Substitutions in a minibinder designed against ADP-ribose pyrophosphatase

The binder covered a patch of ADP-ribose pyrophosphatase where a helix, bearing both leucines and charged residues, lay beside an exposed β-strand. All structures and effects on binding described here were computed, not measured.

Target sequence: MAHQILSKTTVYNAYAFSVENLHVKLPDDRERDYNLVRHSDSVTIIPLDSDGNIWFVTQFRMGCERILLELPAGTIDDGETPLDCALREVREETGMAAGQMTHLGSIYLAPGYSSELNHIFLATELYPAPLEMDEDEFLNVERYPANEALLLAQQARLQDGKSLAALYLAAGKLSS

Starting binder sequence: MIEFDDEEEAEFFAQGYKYFLRRLSSNEGEDPAGRTFTVSYTDNVTFRFFVKDGKVYVEVSRR

Folding the sequences together gives this model.
């Protein structure tokens, strides 16, 4: 028995997402409306350097009106693959390119009302971007030894869900 | 011939190969670091792309 989408209507368009009304037939034949945030998919990247440090960023999040400590992340642009996006975002946010990218898995961030699927990558063999001067791109970067990053996650000191999930999926690779 | 366990593995290989070819054709391909690139799909498989004698190769490693 499955839910059946009978119709869709876009009811709001925003810069980063749209809202759809879905008219749905339930498994028991009742009909119900849902509101869905239609959001582009995204990536989260764990940048692990040769010293064993994970590179985090800090970011103001309007949804909680707080600055959160997060792994680098971003929205997949039109025409990008998830891997393309991950390589671009880690470079934009940390100034580092990656010689190796490991896809760890994917998670839905808020599937009760949002379509967004987040692809999780471990980036290793990091090296500086070829640009010589632009140190401002590191202004909000914080680096933690991998074991301390895992401890922060276990102590609930990270409040960003995708960062927690990423660290959990990577834990076996980070603790050796 | 490269054999893939499933469509997700094959898709990830294609993403890595496409990216590597694009990097080779850009200014980044002039740097030795840009002439190799490795992608791993979970713990299952690693594809290492590199250039040797002007040709593109891939090494495949499985666990």
């Amino acid at each position: 028995m499955a839910h059946q989408i009978l119709s869709k209507t876009t009811v709001y368009n925003a810069y980063a997402f749209s809202v759809e009304n879905l008219h749905v037939k339930l498994p028991d034949d009742r009909e119900r409306d849902y509101n869905l945030v239609r959001h582009s998919d995204s990536v989260t990247i764990i940048p692990l350097d040769s010293d064993g440090n994970i590179w985090f960023v800090t970011q103001f999040r309007m949804g909680c009106e707080r600055i959160l400590l997060e792994l680098p992340a971003g929205t997949i642009d039109d025409g990008e693959t998830p891997l393309d996006c991950a390589l671009r975002e880690v470079r934009e946010e940390t100034g580092m390119a990656a010689g190796q990218m490991t896809h760890l898995g994917s998670i839905y961030l808020a599937p009760g009302y949002s379509s967004e699927l987040n692809h999780i990558f471990l980036a290793t063999e990091l090296y500086p971007a070829p640009l010589e001067m632009d140190e401002d791109e590191f202004l909000n970067v914080e680096r933690y030894p991998a074991n301390e990053a895992l401890l922060l996650a276990q102590q609930a000191r990270l409040q960003d869900g995708k960062s927690l999930a990423a660290l959990y999926l990577a834990a076996g690779k980070l603790s050796s | 011939m490269i054999e893939f366990d499933d469509e997700e593995e094959a898709e990830f290989f294609a993403q890595g190969y496409k990216y590597f070819l694009r990097r080779l054709s850009s200014n980044e391909g002039e740097d030795p670091a840009g002439r190799t690139f490795t992608v791993s799909y979970t713990d299952n498989v690693t594809f290492r792309f590199f250039v040797k004698d002007g040709k593109v190769y891939v090494e495949v490693s499985r666990r």

The binder's first helix rested on the target helix, with binder Phe12, Gln15 and Tyr19 against target Leu83 and Leu87. Its first strand and the adjoining loop paired with the target backbone at Gly99, Met101 and His103. Salt bridges joined binder Arg22, Glu28 and Asp43 to target Asp84, Arg91 and Lys173, respectively. Each mutant was made from, and compared with, the best binder so far, called the template.

1. Changing glutamate 28 to arginine and phenylalanine 37 to tyrosine was predicted to destabilize the complex severely. No reliable binding arrangement emerged. In the template, loop residue Glu28 paired with target Arg91, and strand residue Phe37 lay against target Leu87, Gly99 and Met101. Charge repulsion and a hydroxyl in a nonpolar site were both plausible causes.

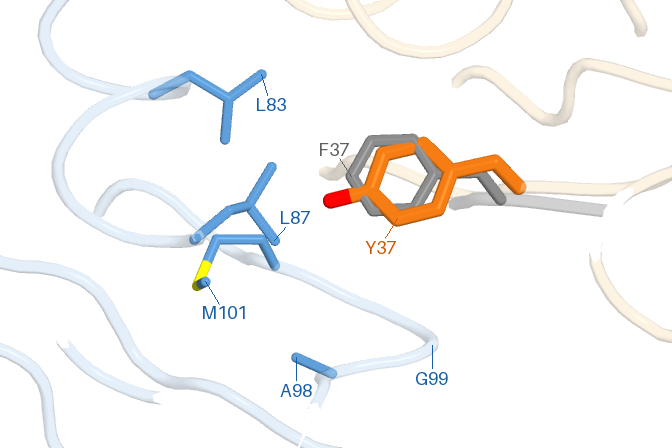
Binder phenylalanine 37 to tyrosine near target Leu83, Leu87, Ala98, Gly99 and Met101, with the old side chain gray, the new one orange and target residues blue. In every panel, a dashed line is a polar contact in that particular model; some don't hold up in repeat predictions, and the text doesn't count them.

2. With arginine 22 to glycine and aspartate 43 to lysine, predicted binding was weaker. The binder's salt bridges to target Asp84 and Lys173 both disappeared, and binder Gln15 moved its hydrogen bond from the target Leu83 backbone to Thr81. Glycine may also have loosened the helix, while lysine brought positive charge toward a target lysine.

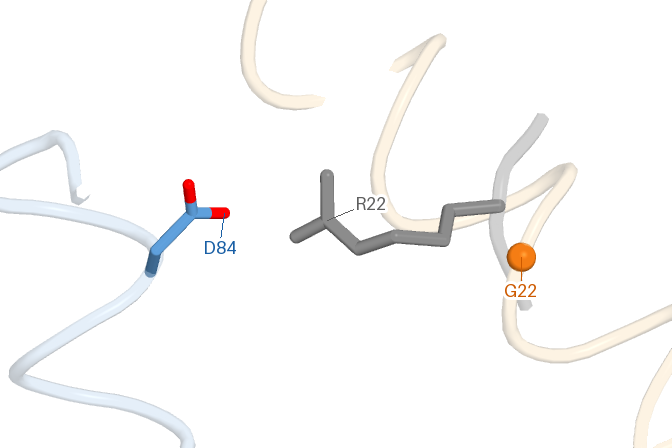
Binder arginine 22 to glycine, shown with target Asp84.

3. The substitutions lysine 18 to arginine and glycine 34 to alanine were expected to help, and this mutant became the template. Neither original residue had held a steady contact. Arg18 reached from the helix to form a salt bridge with target Asp84, while Ala34 grazed target Tyr127 from the loop. The new bridge may have outweighed a close approach between binder Arg23 and the like-charged target Arg91, although neither substitution was tested alone.

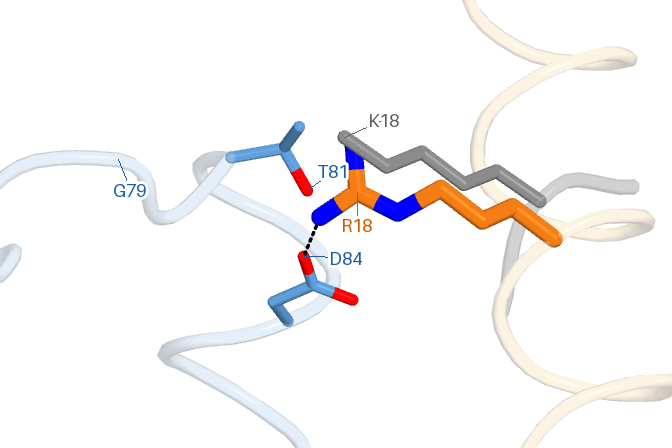
Binder lysine 18 to arginine beside target Gly79, Thr81 and Asp84.

4. Arginine 23 to isoleucine, with serine 40 to asparagine, left predicted binding essentially unchanged, and the template was kept. Ile23 gave up a hydrogen bond to target Tyr127 but removed the like-charge encounter with target Arg91. Asn40 preserved the strand pairing and added a hydrogen bond to target Thr102. Binder Ala34 settled against target Tyr127, whereas binder Tyr41 left target His103. Gains and losses apparently cancelled.

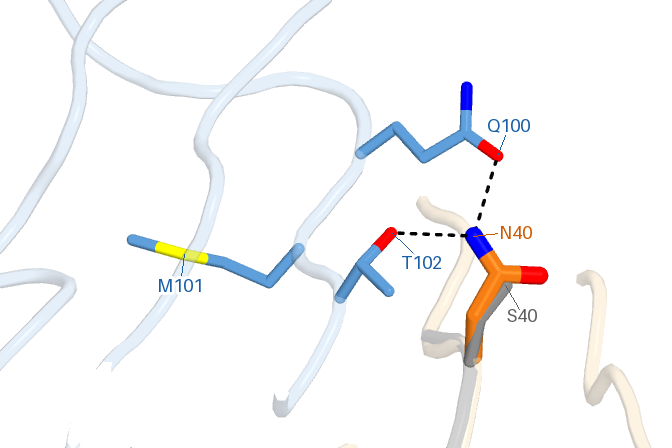
Binder serine 40 to asparagine with target Gln100, Met101 and Thr102.

5. Glutamine 15 to leucine and tyrosine 19 to histidine together made predicted binding far weaker. The mutant could not be placed on the target with confidence. In the template's helix, Gln15 had rested on target Thr81 and Leu83, and Tyr19 on target Leu87. Leucine lacked the amide suited to the polar edge of this patch, and histidine offered less nonpolar surface; either could have mattered.

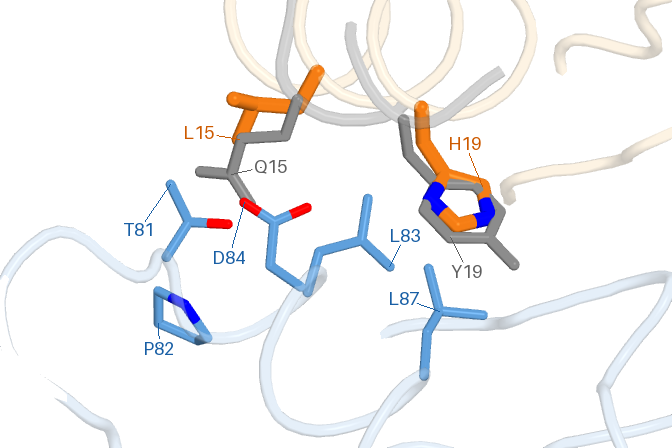
Binder glutamine 15 to leucine and tyrosine 19 to histidine, with target Thr81, Pro82, Leu83, Asp84 and Leu87.

6. Phenylalanine 12 to glutamate, combined with phenylalanine 37 to valine, was expected to hurt greatly. The position of the binder became uncertain. Phe12 had nestled among target Leu83, His103 and Phe121, a probably unwelcoming place for a carboxylate. Valine may also have been too short to replace Phe37 against target Leu87.

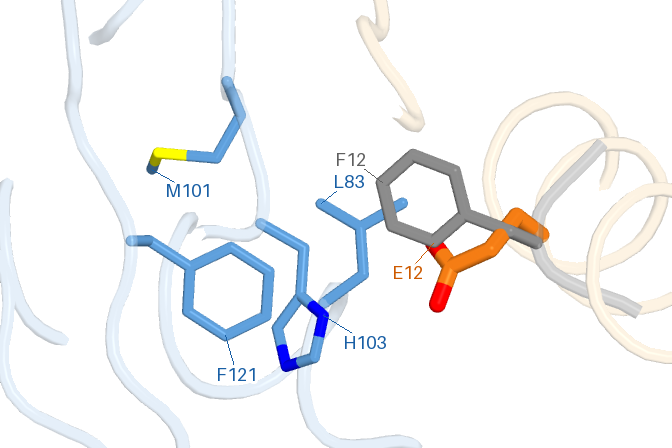
Binder phenylalanine 12 to glutamate among target Leu83, Met101, His103 and Phe121.

7. For tyrosine 19 to tryptophan and aspartate 31 to tryptophan, predicted binding matched that of the template, which stayed in place. Trp19 covered target Leu87 as tyrosine had, suggesting room for a larger ring. In the loop, Trp31 lost the aspartate's faint contact with target Tyr127, and binder Arg23 and Ala33 also disengaged from that residue, at no evident net cost.

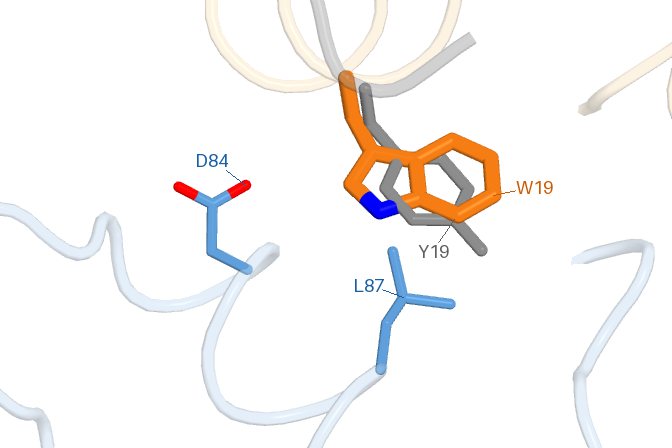
Binder tyrosine 19 to tryptophan next to target Asp84 and Leu87.

8. A mutant carrying glutamine 15 to asparagine and serine 40 to tyrosine was predicted to destabilize the complex strongly. It yielded no dependable model of the interface. Asparagine may have fallen short of target Thr81 and Leu83. Alternatively, a bulky ring beside target Gln100 and Thr102 may have disturbed the strand pairing in which Ser40 took part.

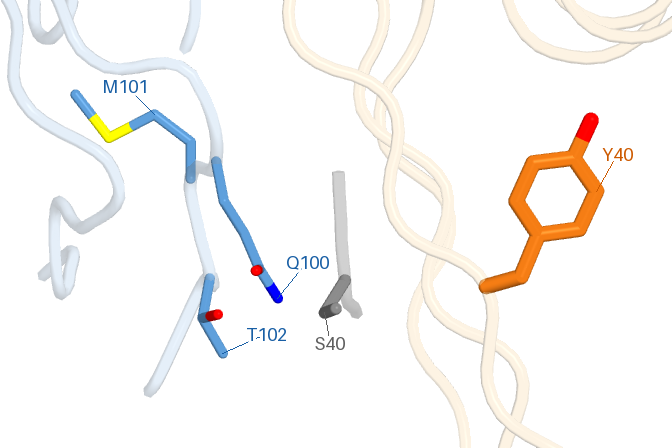
Binder serine 40 to tyrosine, laid onto the template's pose, with target Gln100, Met101 and Thr102.

9. Phenylalanine 37 to leucine and tyrosine 41 to tryptophan were together predicted to stabilize the complex, and both were carried forward. On the binder strand, Leu37 kept the contact with target Leu87 but not Gly99, and Trp41 took over the packing against target His103. Binder Tyr19 gained contact with target Asp84, binder Arg23 drew away from target Arg91, and binder Ser40 lost its hydrogen bond to target Gln100. A better fit of leucine, or the broader ring of tryptophan, may have accounted for the gain.

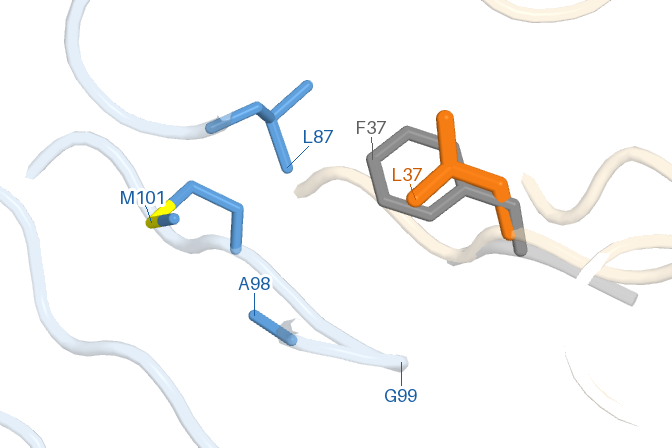
Binder phenylalanine 37 to leucine near target Leu87, Ala98, Gly99 and Met101.

10. Arginine 23 to alanine with aspartate 43 to glutamate was expected to hurt. Glu43 maintained the salt bridge to target Lys173 and also packed against it, and binder Phe12, Gln15 and Ser40 regained earlier contacts. However, Ala23 no longer reached target Tyr127, and binder Glu28 lost its bridge to target Arg91. That bridge seemed the likelier cost, since mutants 4 and 7 had tolerated losing the Tyr127 hydrogen bond.

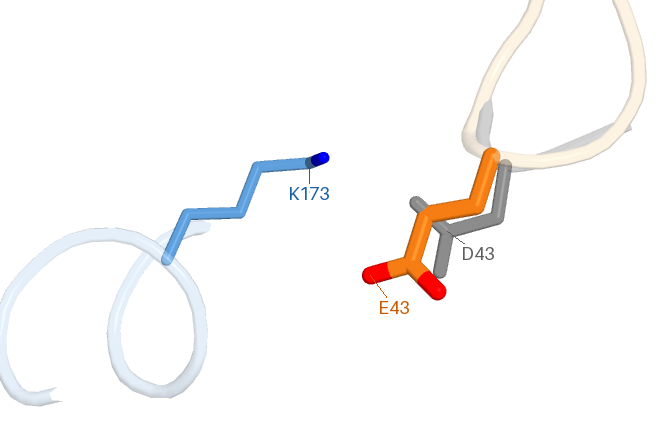
Binder aspartate 43 to glutamate, shown with target Lys173.

11. After arginine 18 to methionine and aspartate 31 to glutamine, predicted binding was weaker. Arg18 only brushed target Thr81 in this template, and Met18 made no steady contact. Gln31 extended the aspartate's light touch on target Tyr127 to Pro128 and Ala129. These marginal contacts did not explain the result, although losing positive charge near target Asp84 may have contributed.

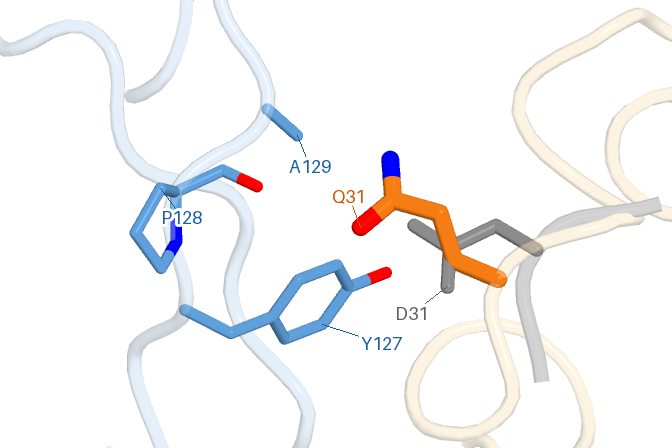
Binder aspartate 31 to glutamine alongside target Tyr127, Pro128 and Ala129.

12. Threonine 36 to glutamine and serine 40 to valine gave stronger predicted binding, and the mutant replaced the template. Strand position 36 had no steady target contact before or after. Val40 retained the backbone hydrogen bonds to target Met101 and His103, and packed against target Gln100 as well as Thr102. The added packing and valine's preference for β-strands were plausible explanations, though an indirect effect of Gln36 could not be excluded.

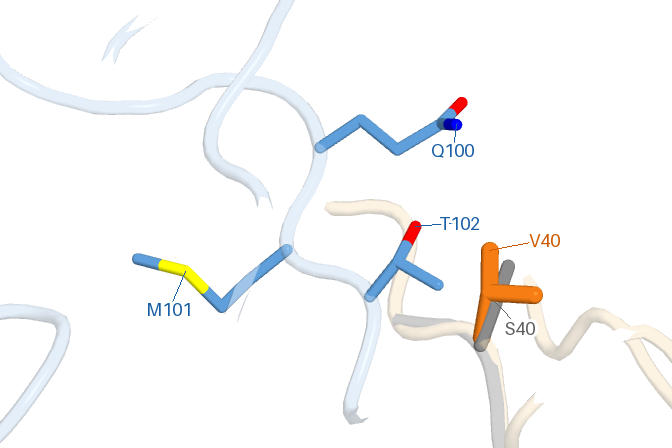
Binder serine 40 to valine with target Gln100, Met101 and Thr102.

13. Tyrosine 19 to serine plus glutamate 28 to isoleucine was predicted to destabilize the complex markedly. Where the binder sat was left unresolved. The pair removed the ring that had covered target Asp84 and Leu87 and the charge that had engaged target Arg91, probably weakening the hold along the target helix.

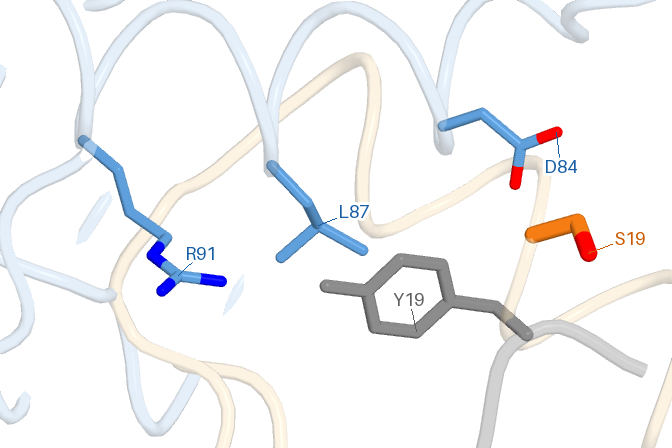
Binder tyrosine 19 to serine, laid onto the template's pose, with target Asp84, Leu87 and Arg91.

14. With tyrosine 17 to alanine and glutamate 28 to isoleucine, predicted binding was much weaker. Ile28 merely skimmed target Arg91 in place of the salt bridge. Binder Leu37 also left target Leu87, although binder Gln15 gained a hydrogen bond to the target Leu83 backbone. Helix position 17 had no steady target contact in either form, so any effect there probably acted through the binder's own fold.

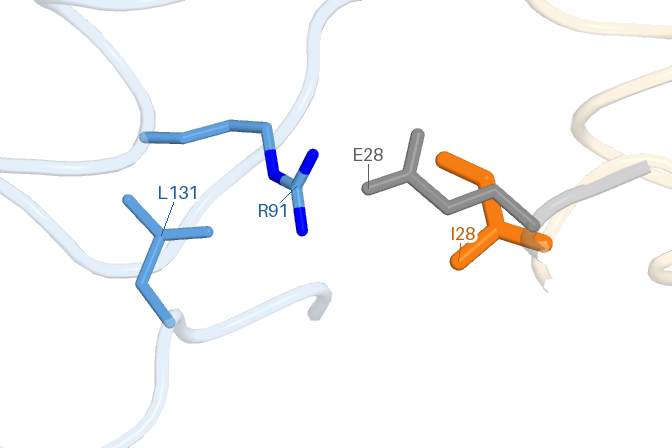
Binder glutamate 28 to isoleucine near target Arg91 and Leu131.

15. Alanine 33 to methionine and threonine 38 to phenylalanine were expected to hurt badly. No trustworthy complex was obtained. Loop residue Ala33 had fitted against target Tyr127, while Thr38 had packed on target Gln100 and paired with the backbone of target Gly99 and Met101. Larger side chains may have crowded either site.

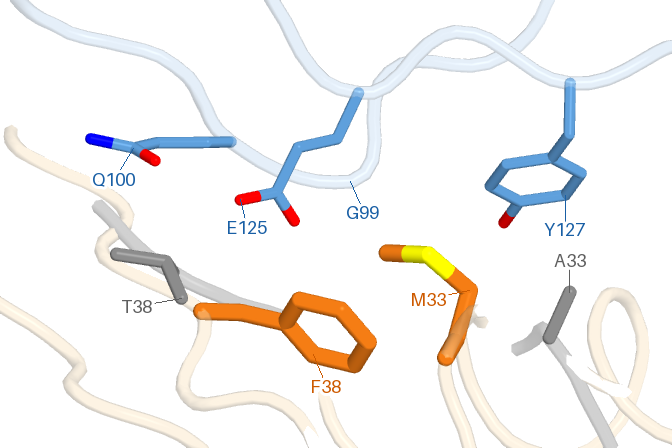
Binder threonine 38 to phenylalanine and alanine 33 to methionine, with target Gly99, Gln100, Glu125 and Tyr127.

16. Tyrosine 19 to serine, paired with glutamate 28 to glutamine, was predicted to destabilize the complex. Ser19 hydrogen-bonded to target Asp84 but left Leu87, and Gln28 lay against target Arg91 without a salt bridge. New contacts from binder Phe12, Gln15 and Arg23 to target Phe121, Leu83 and Ala98 evidently did not compensate. The penalty was milder than in mutant 13, which differed only at position 28, so glutamine was better tolerated there than isoleucine, perhaps because it remained polar.

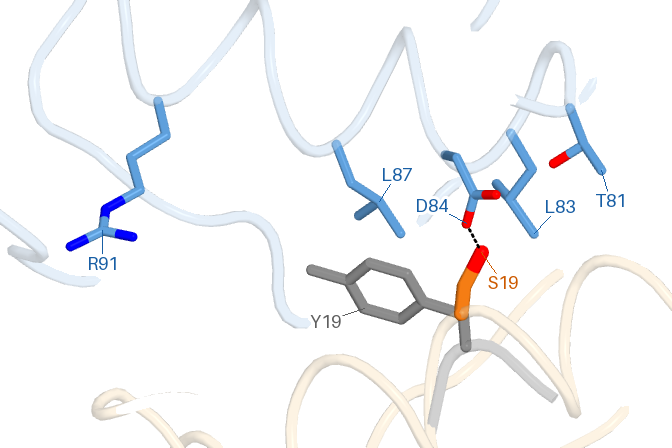
Binder tyrosine 19 to serine with target Thr81, Leu83, Asp84, Leu87 and Arg91.

The best design overall was mutant 12, which carried Arg18, Ala34, Gln36, Leu37, Val40 and Trp41. Its interface was modelled with confidence, and its predicted binding was far stronger than that of the starting binder.

Final binder sequence: MIEFDDEEEAEFFAQGYRYFLRRLSSNEGEDPAARQLTVVWTDNVTFRFFVKDGKVYVEVSRR

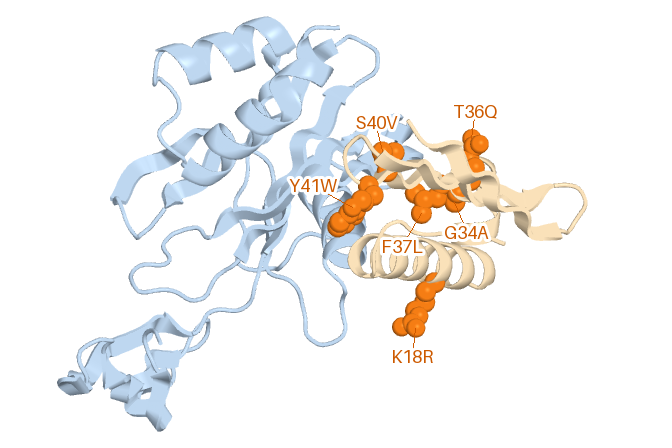
The final complex, with the target pale blue, the binder pale orange and side chains that differed from the start as orange spheres.

Because substitutions came in pairs, preferences at single positions remained inferences. The predictions favored a binder with nonpolar cover over target Leu83, Leu87 and His103: phenylalanine at binder position 12, a large aromatic at 19, leucine at 37 and tryptophan at 41, with glutamine kept at 15. They also favored backbone pairing with target Gly99, Met101 and His103 through binder positions 38, 40 and 42, with compact side chains such as Thr38 and Val40, and a small residue at 33 against target Tyr127.

Around this core, the predictions favored complementary charge: binder arginines at 18 and 22 near target Asp84, glutamate at 28 for target Arg91, and aspartate at 43 for target Lys173. Every mutant that lost the Arg91 bridge had weaker predicted binding. The changes to avoid, each seen in a disfavored pair, were reversing or removing these charges, placing a charge at binder position 12, shrinking 15 or 19, using tyrosine or valine at 37, and adding bulky side chains at 33, 38 or 40.